Scientist: How does a binder grip a surface where small hydrophobic side chains lie among lysines and acidic residues? That is the problem at this mostly helical site on a DUF4142 domain-containing protein from Reichenbachiella.

The target sequence is: MKILLVIFATSMLISTPVRIDSKIVYKALSGDSMELVTTALAKLEKESESAEVRAYTGALLTKKASFVKGVADKVKAFKEGATMLEEEIEADGANIEFRFLRLAVQEKSPGILGYKDNMDEDKKMILENYSDLSASLRRQIANYAQSSEFMPSSELPK

The starting minibinder is: MSREEAIDAILFRLLSRLFDYLTNYGGYDENGKPKIYTYEEAHEVAKKLEKEWRPFLEDFFRRYVN

Backbone model:
């Protein structure tokens, strides 16, 4: 019993995912490189599953849809990615990074896709909590805001 | 908007609705039995339907749209 519990606990600690360098994810999301997207997805695929891995993967899959040629392939990538991101937001609605990822995906998606319903709510949550976010996350939001019409730099709290 | 872009937009909307239906509510397999599709299975159906529908839309656009 005692030895089994130690082995189980040690196995759980050993299998704890290495933290992902989010800079690679955000570079792929902000750019125009299929190679950066596929590289970031491959790195995430090697990690143990977590809310962050799923949210980043979801956002990157929606980005991947912009590069694939077949409409059926675009639909699969977009639906899979959006569903992953939505599931993590539903599970942790207070997570501002996940709401930021959704806002970015929704702002950049064509309106005909019908995936823009959460932009006002997510923007409100981001702005209300901005000062409490990590420096790293604030930097990513500020970088995004430089080219955003919906959430421009002028709206970010100081 | 180009003709190809317009056709892609129509297909995306139609295939997206079908994809949601197959993966959330289900449909029927080739034997007529009820089935809820996985994402991979719905993807194969979507590819098949894109092959069927794209030529029809291209012909429609050629005949009726500048």
């Amino acid at each position: 019993m005692k030895i089994l519990l130690v082995i189980f606990a040690t196995s759980m600690l050993i299998s704890t995912p290495v933290r992902i360098d989010s800079k690679i994810v955000y570079k792929a999301l902000s750019g125009d490189s299929m190679e950066l997207v596929t590289t970031a997805l491959a790195k995430l695929e090697k990690e143990s599953e977590s809310a962050e891995v799923r949210a980043y993967t979801g956002a990157l899959l929606t980005k991947k849809a912009s590069f694939v040629k077949g409409v059926a392939d675009k639909v699969k990538a977009f639906k899979e990615g959006a569903t992953m991101l939505e599931e993590e937001i539903e599970a942790d609605g207070a997570n501002i990074e996940f709401r930021f990822l959704r806002l970015a995906v929704q702002e950049k998606s064509p309106g005909i896709l019908g995936y823009k319903d959460n932009m006002d709510e997510d923007k409100k949550m981001i702005l209300e909590n901005y000062s409490d976010l990590s420096a790293s996350l604030r930097r990513q939001i500020a970088n995004y805001a430089q080219s955003s019409e919906f959430m421009p730099s002028s709206e970010l709290p100081k | 908007m180009s003709r190809e872009e317009a056709i892609d937009a129509i297909l995306f909307r139609l295939l997206s609705r079908l994809f949601d239906y197959l993966t959330n509510y289900g449909g029927y397999d080739e034997n007529g039995k009820p089935k809820i599709y996985t994402y991979e299975e719905a993807h194969e159906v979507a590819k098949k339907l894109e092959k069927e529908w794209r030529p029809f839309l291209e012909d429609f656009f050629r005949r009726y749209v500048n």

Colleague: Every structure and binding effect we discuss is predicted by computation, not measured. The binder has 66 residues, so any residue we name from Gly70 onward is the target's. Binder positions 8 to 20 lie in its first helix, and 39 to 54 in its second. Each mutant is made from and compared with the reference, the best design so far.

Scientist: Take R13P with H43L. Arg13 hydrogen-bonds to the Ile112 backbone, while His43 lies against Ala72, Asp73 and Lys76 and hydrogen-bonds to Asp73.

Colleague: The pair is predicted to be tolerated, without a gain, so the reference stays. Pro13 touches Ile112, Leu43 keeps the histidine's neighbours, and Ser16 gains a hydrogen bond to Lys79. The two lost hydrogen bonds seem dispensable or compensated.

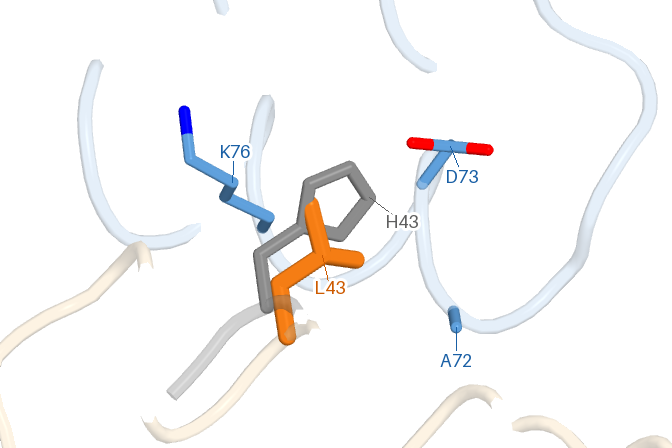
H43L beside Ala72, Asp73 and Lys76, with the old side chain gray, the new one orange and target residues blue. Here and below, any dashes link polar atoms that lie close in one sampled model; only those that persist from model to model count as bonds in the text.

Scientist: What about H43F with E50I? Glu50 rests against Val71 and hydrogen-bonds to the backbone of Val71 and Ala72.

Colleague: Predicted binding is far weaker, and no reliable complex emerges. Since position 43 has already accepted leucine, I suspect E50I, as an isoleucine side chain cannot accept hydrogen bonds.

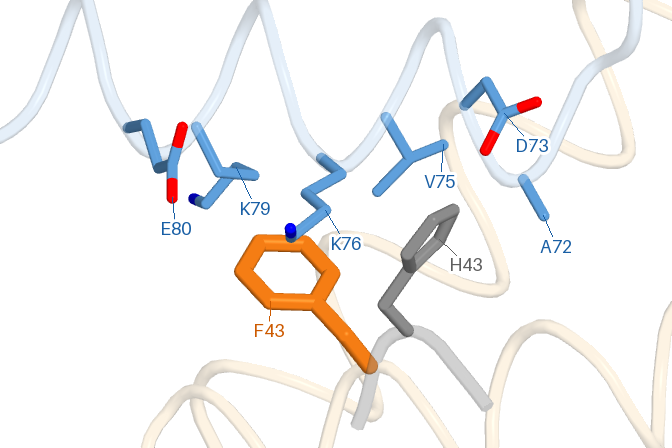
H43F with target residues including Ala72, Asp73 and Lys76.

Scientist: Phe19 lies across Val75, Lys76 and Lys79. What does F19E do?

Colleague: Predicted affinity decreases sharply, leaving the binder's placement uncertain. Glutamate might seem suited to two lysines, but their hydrocarbon stems and Val75 probably form a platform that needs a nonpolar cover.

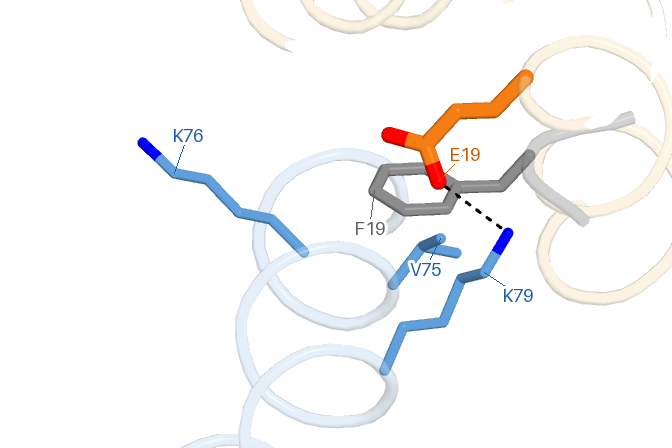
F19E beside the target's Val75, Lys76 and Lys79.

Scientist: And L15K with S16L? Leu15 contacts Ala72, while Ser16 only grazes Val75 and Lys79.

Colleague: This mutant is a far poorer predicted binder, with no dependable bound arrangement. Lysine may bury a charge, or leucine may crowd the interface; the pair cannot tell us which.

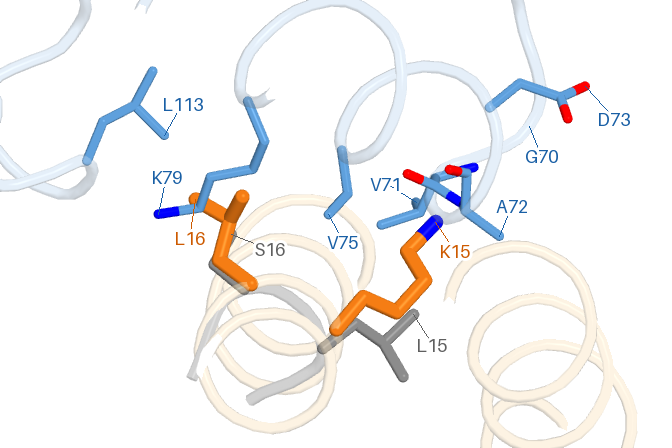
L15K and S16L, laid onto the earlier design's pose, near Val71, Ala72, Val75 and Lys79.

Scientist: Asp8 touches Val71, and Arg54 just reaches it. How do D8V and R54Q fare?

Colleague: Predicted affinity is about unchanged, and neither is kept. Val8 still meets Val71, Gln54 has no lasting contact, and Ser16 again bonds to Lys79. Neither original charge appears essential.

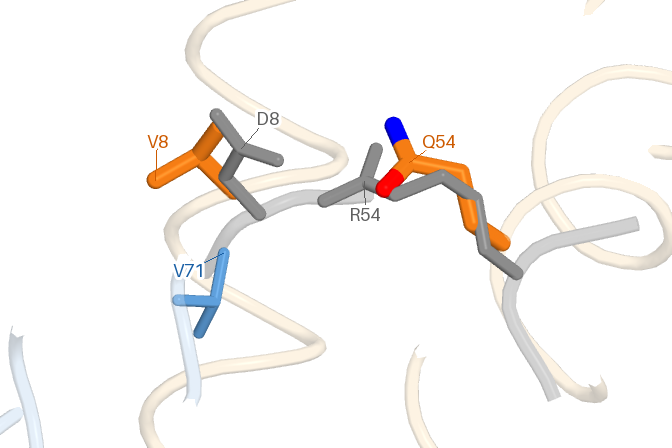
D8V and R54Q with the target's Val71.

Scientist: Consider E40R with K47Q. Glu40 forms a salt bridge with Lys76, and Lys47 leans on Ala72.

Colleague: The predicted effect is negative. Gln47 keeps Ala72 and adds a hydrogen bond to Asp73, but Arg40 finds no stable partner. Placing a positive charge near Lys76 may cost more than that bond returns.

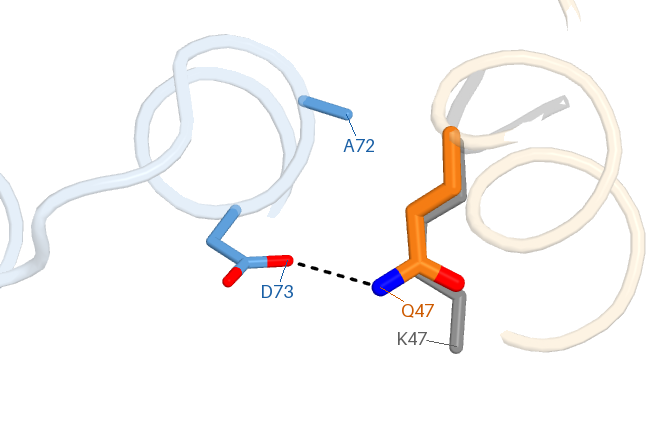
K47Q beside the target's Ala72 and Asp73.

Scientist: What of L15M with Y39R? Leu15 meets Ala72; Tyr39 lies along Lys79 and Glu80 and hydrogen-bonds to Thr83.

Colleague: They are predicted to be severely damaging, and the contacts become unreliable. Arginine could be repelled by Lys79, or methionine could fit less snugly than leucine.

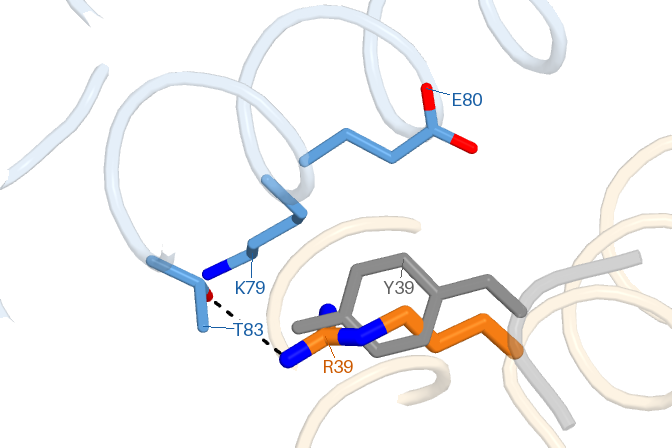
Y39R beside the target's Lys79, Glu80 and Thr83.

Scientist: Suppose Y39E and H43K replace the hydrogen-bond partners of Thr83 and Asp73.

Colleague: Predicted binding is much weaker, with no trustworthy placement. On this mixed surface, each new charge may meet its like: Glu39 near Glu80, and Lys43 near Lys76.

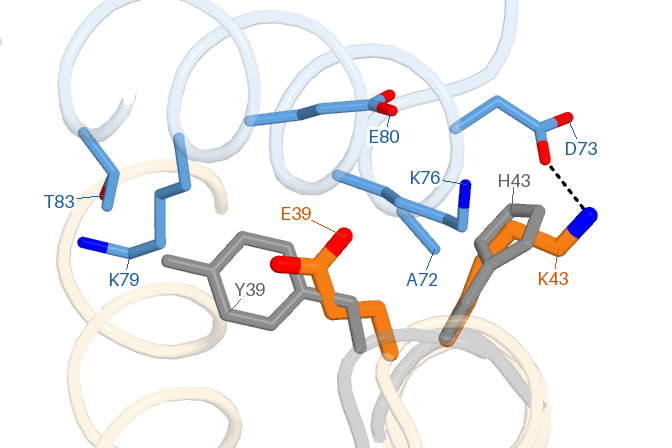
Y39E and H43K with target residues including Asp73, Lys76, Glu80 and Thr83.

Scientist: How about F12L with F19W? Phe12 contacts Val71, Lys74, Val75, Phe78 and Leu113, and Phe19 covers Val75, Lys76 and Lys79.

Colleague: This is a better predicted binder and becomes the reference. Leu12 touches Val71, Ile112 and Leu113, and Trp19 keeps the old ring's partners. Ser16 bonds to Lys79, while Arg13 loses its backbone hydrogen bond. The larger indole may cover the platform more fully, but neither change can be credited alone.

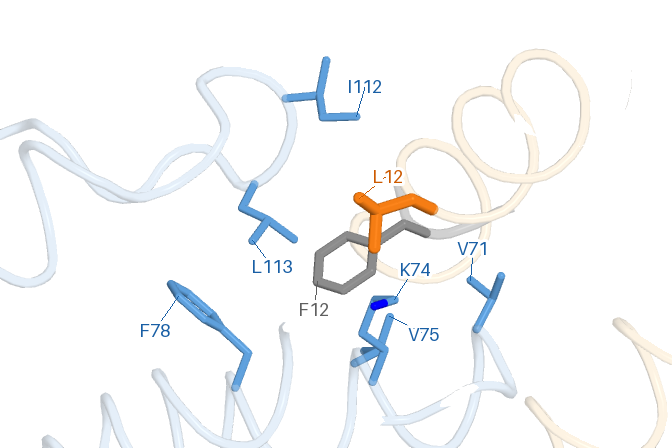
F12L among the target's Val71, Lys74, Val75, Phe78, Ile112 and Leu113.

Scientist: From there, what do L11M and K47F do? Leu11 sits against Val71, and Lys47 against Ala72.

Colleague: Predicted affinity decreases. Met11 retains Val71, but Phe47 hardly reaches Ala72. The rigid ring may fail to follow lysine's path, although methionine could share the blame.

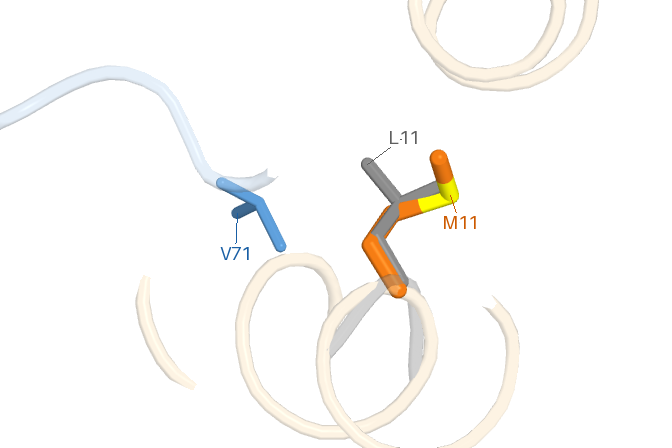
L11M beside the target's Val71.

Scientist: And H43F alone? Here His43 touches Ala72 and Lys76 and hydrogen-bonds to Asp73.

Colleague: The predicted effect is neutral, so histidine stays. Phe43 touches all three without the hydrogen bond, while Ala46 and Lys47 lose contact with Ala72. This strengthens the suspicion against E50I in the earlier pair, though the reference now differs.

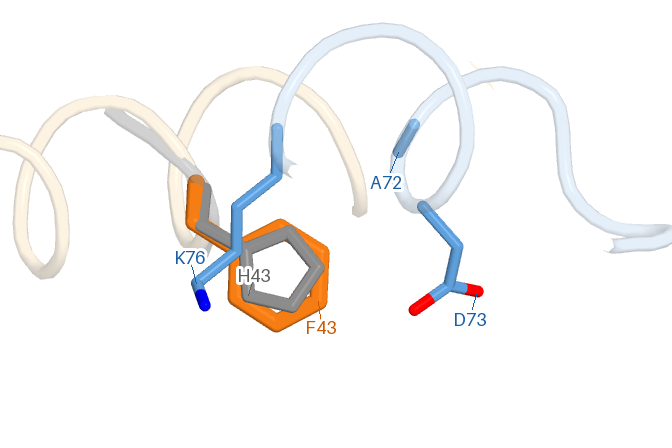
H43F beside the target's Ala72, Asp73 and Lys76.

Scientist: What about R13Q with E40H? Arg13 now only brushes Ile112, and Glu40 pairs with Lys76 but sits close to Glu80.

Colleague: Predicted binding is much the same, and the reference holds. Gln13 contacts Ile112, while His40 has no consistent partner. Losing an attraction and a repulsion together may roughly cancel, so removing this charge could be gentler than reversing it.

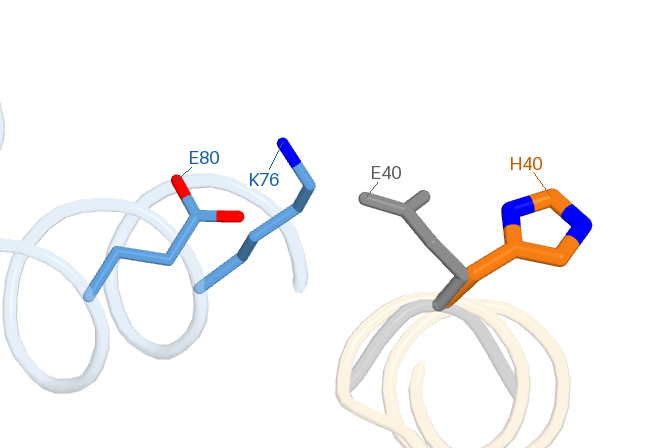
E40H with the target's Lys76 and Glu80.

Scientist: Take L18V with Y39Q. Leu18 has no persistent target contact, and Tyr39 meets Lys79, Glu80 and Thr83.

Colleague: Predicted affinity increases, and both changes carry forward. Gln39 touches Glu80 and hydrogen-bonds to Thr83, while Val18 stays off the target. Arg13 settles against Ile112, and Glu40 loses its salt bridge. These contacts don't readily explain the gain; Val18 might act through the binder's own packing.

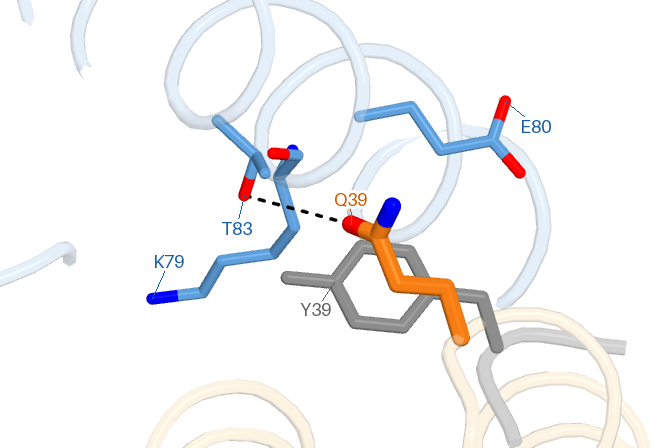
Y39Q beside the target's Lys79, Glu80 and Thr83.

Scientist: Arg13 now contacts Ile112, and Asp20 forms a salt bridge with Lys79. What happens with R13K and D20E?

Colleague: The mutant is a poorer predicted binder, despite keeping both charges. Lys13 still meets Ile112, but Glu20 scarcely contacts Lys79. An extra methylene probably misplaces the carboxylate, though the lysine may contribute.

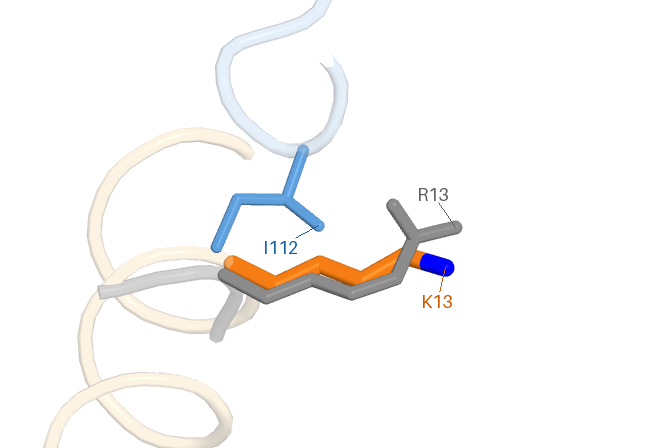
R13K beside the target's Ile112.

Scientist: What does E50K do, where glutamate hydrogen-bonds to the backbone of Val71 and Ala72?

Colleague: The predicted effect is strongly negative, and the complex is no longer well defined. Those target residues begin a helix, where exposed backbone NH groups welcome a carboxylate. Lysine, like isoleucine, cannot accept their hydrogen bonds, which likely removes an anchor.

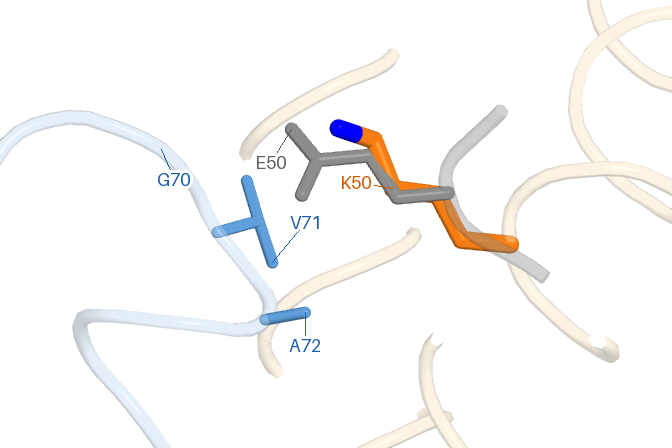
E50K beside the target's Gly70, Val71 and Ala72.

Scientist: And R13I with Q39Y? Arg13 touches Ile112, and Gln39 meets Glu80 and Thr83.

Colleague: Together they are predicted to be tolerated, leaving the reference in place. Ile13 keeps Ile112, and Tyr39 lies against Lys79, Glu80 and Thr83, retaining the hydrogen bond. Either neutral residue seems to serve at 39, so glutamine may not explain the earlier gain.

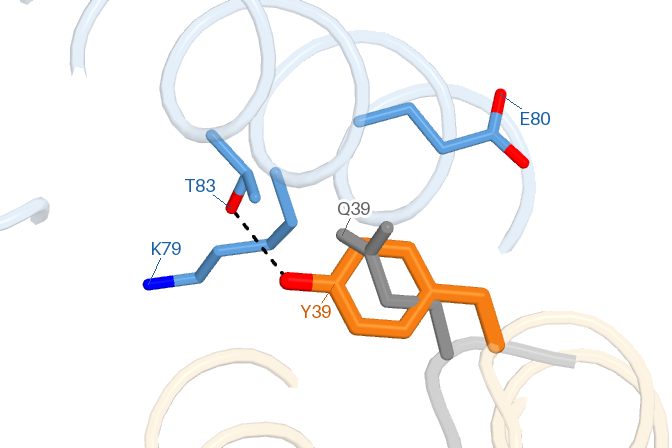
Q39Y beside the target's Lys79, Glu80 and Thr83.

Scientist: What about R13A alone, shortening the side chain that meets Ile112?

Colleague: It is predicted to be advantageous and joins the reference. Ala13 still touches Ile112, so the contacts offer no explanation. Alanine favors helices and has no flexible chain to immobilize, which may distinguish it from the other residues tried here.

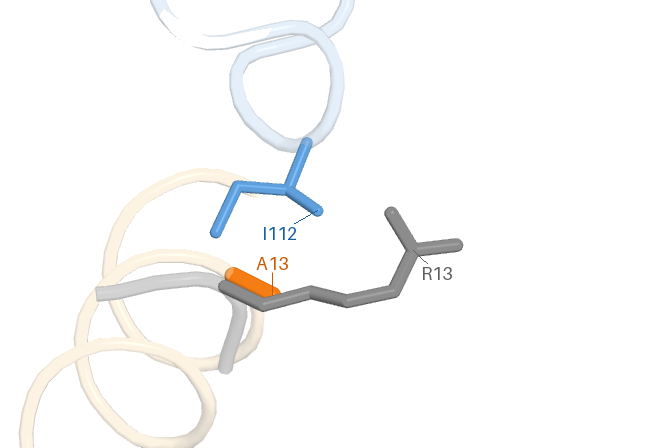
R13A beside the target's Ile112.

Scientist: How do L11F and W19Q fare? Leu11 contacts Val71, and Trp19 spans Val75, Lys76 and Lys79.

Colleague: Predicted binding is far weaker, with no credible docking. As with F19E, a polar side chain replaces the ring, which is the likely cause, though Phe11 could also crowd Val71.

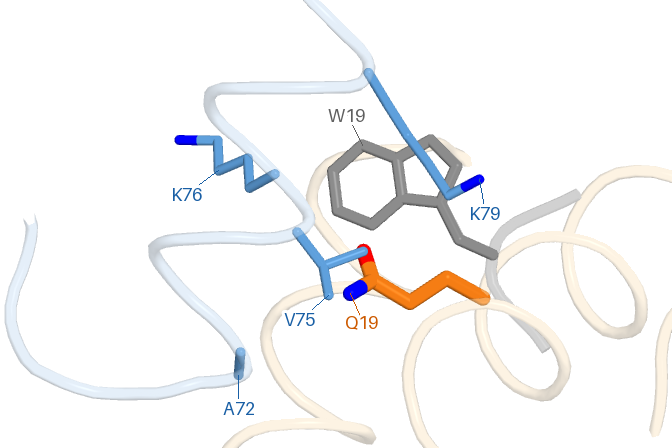
W19Q with the target's Ala72, Val75, Lys76 and Lys79.

Scientist: Which design comes out best overall?

Colleague: The one carrying F12L, R13A, L18V, F19W and Y39Q. It is a far better predicted binder than the start, with a confidently modelled interface.

Its sequence is: MSREEAIDAILLALLSRVWDYLTNYGGYDENGKPKIYTQEEAHEVAKKLEKEWRPFLEDFFRRYVN

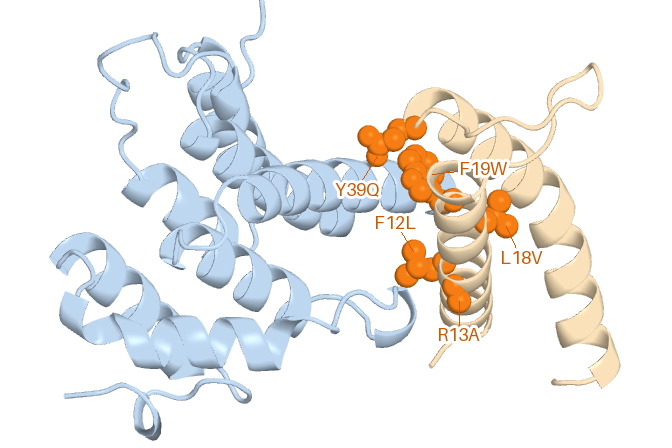
The final complex, with the target pale blue, the binder pale orange and side chains that differ from the start as orange spheres.

Scientist: So what does this target want from a binder?

Colleague: The predictions most clearly favor an aromatic ring at binder position 19, over Val75 and the stems of Lys76 and Lys79, and glutamate at 50, facing the backbone of Val71 and Ala72. Paired changes give less certain support for leucines at 11, 12 and 15 around Val71, and for short polar partners of Lys79, namely Ser16 and Asp20.

They also favor alanine at 13 and neutral glutamine or tyrosine at 39, while 43 accepts histidine, leucine or phenylalanine. They argue against polar replacements for the ring at 19 and lysine at 50 and, more tentatively, against charges at 15 or 39 and arginine at 40.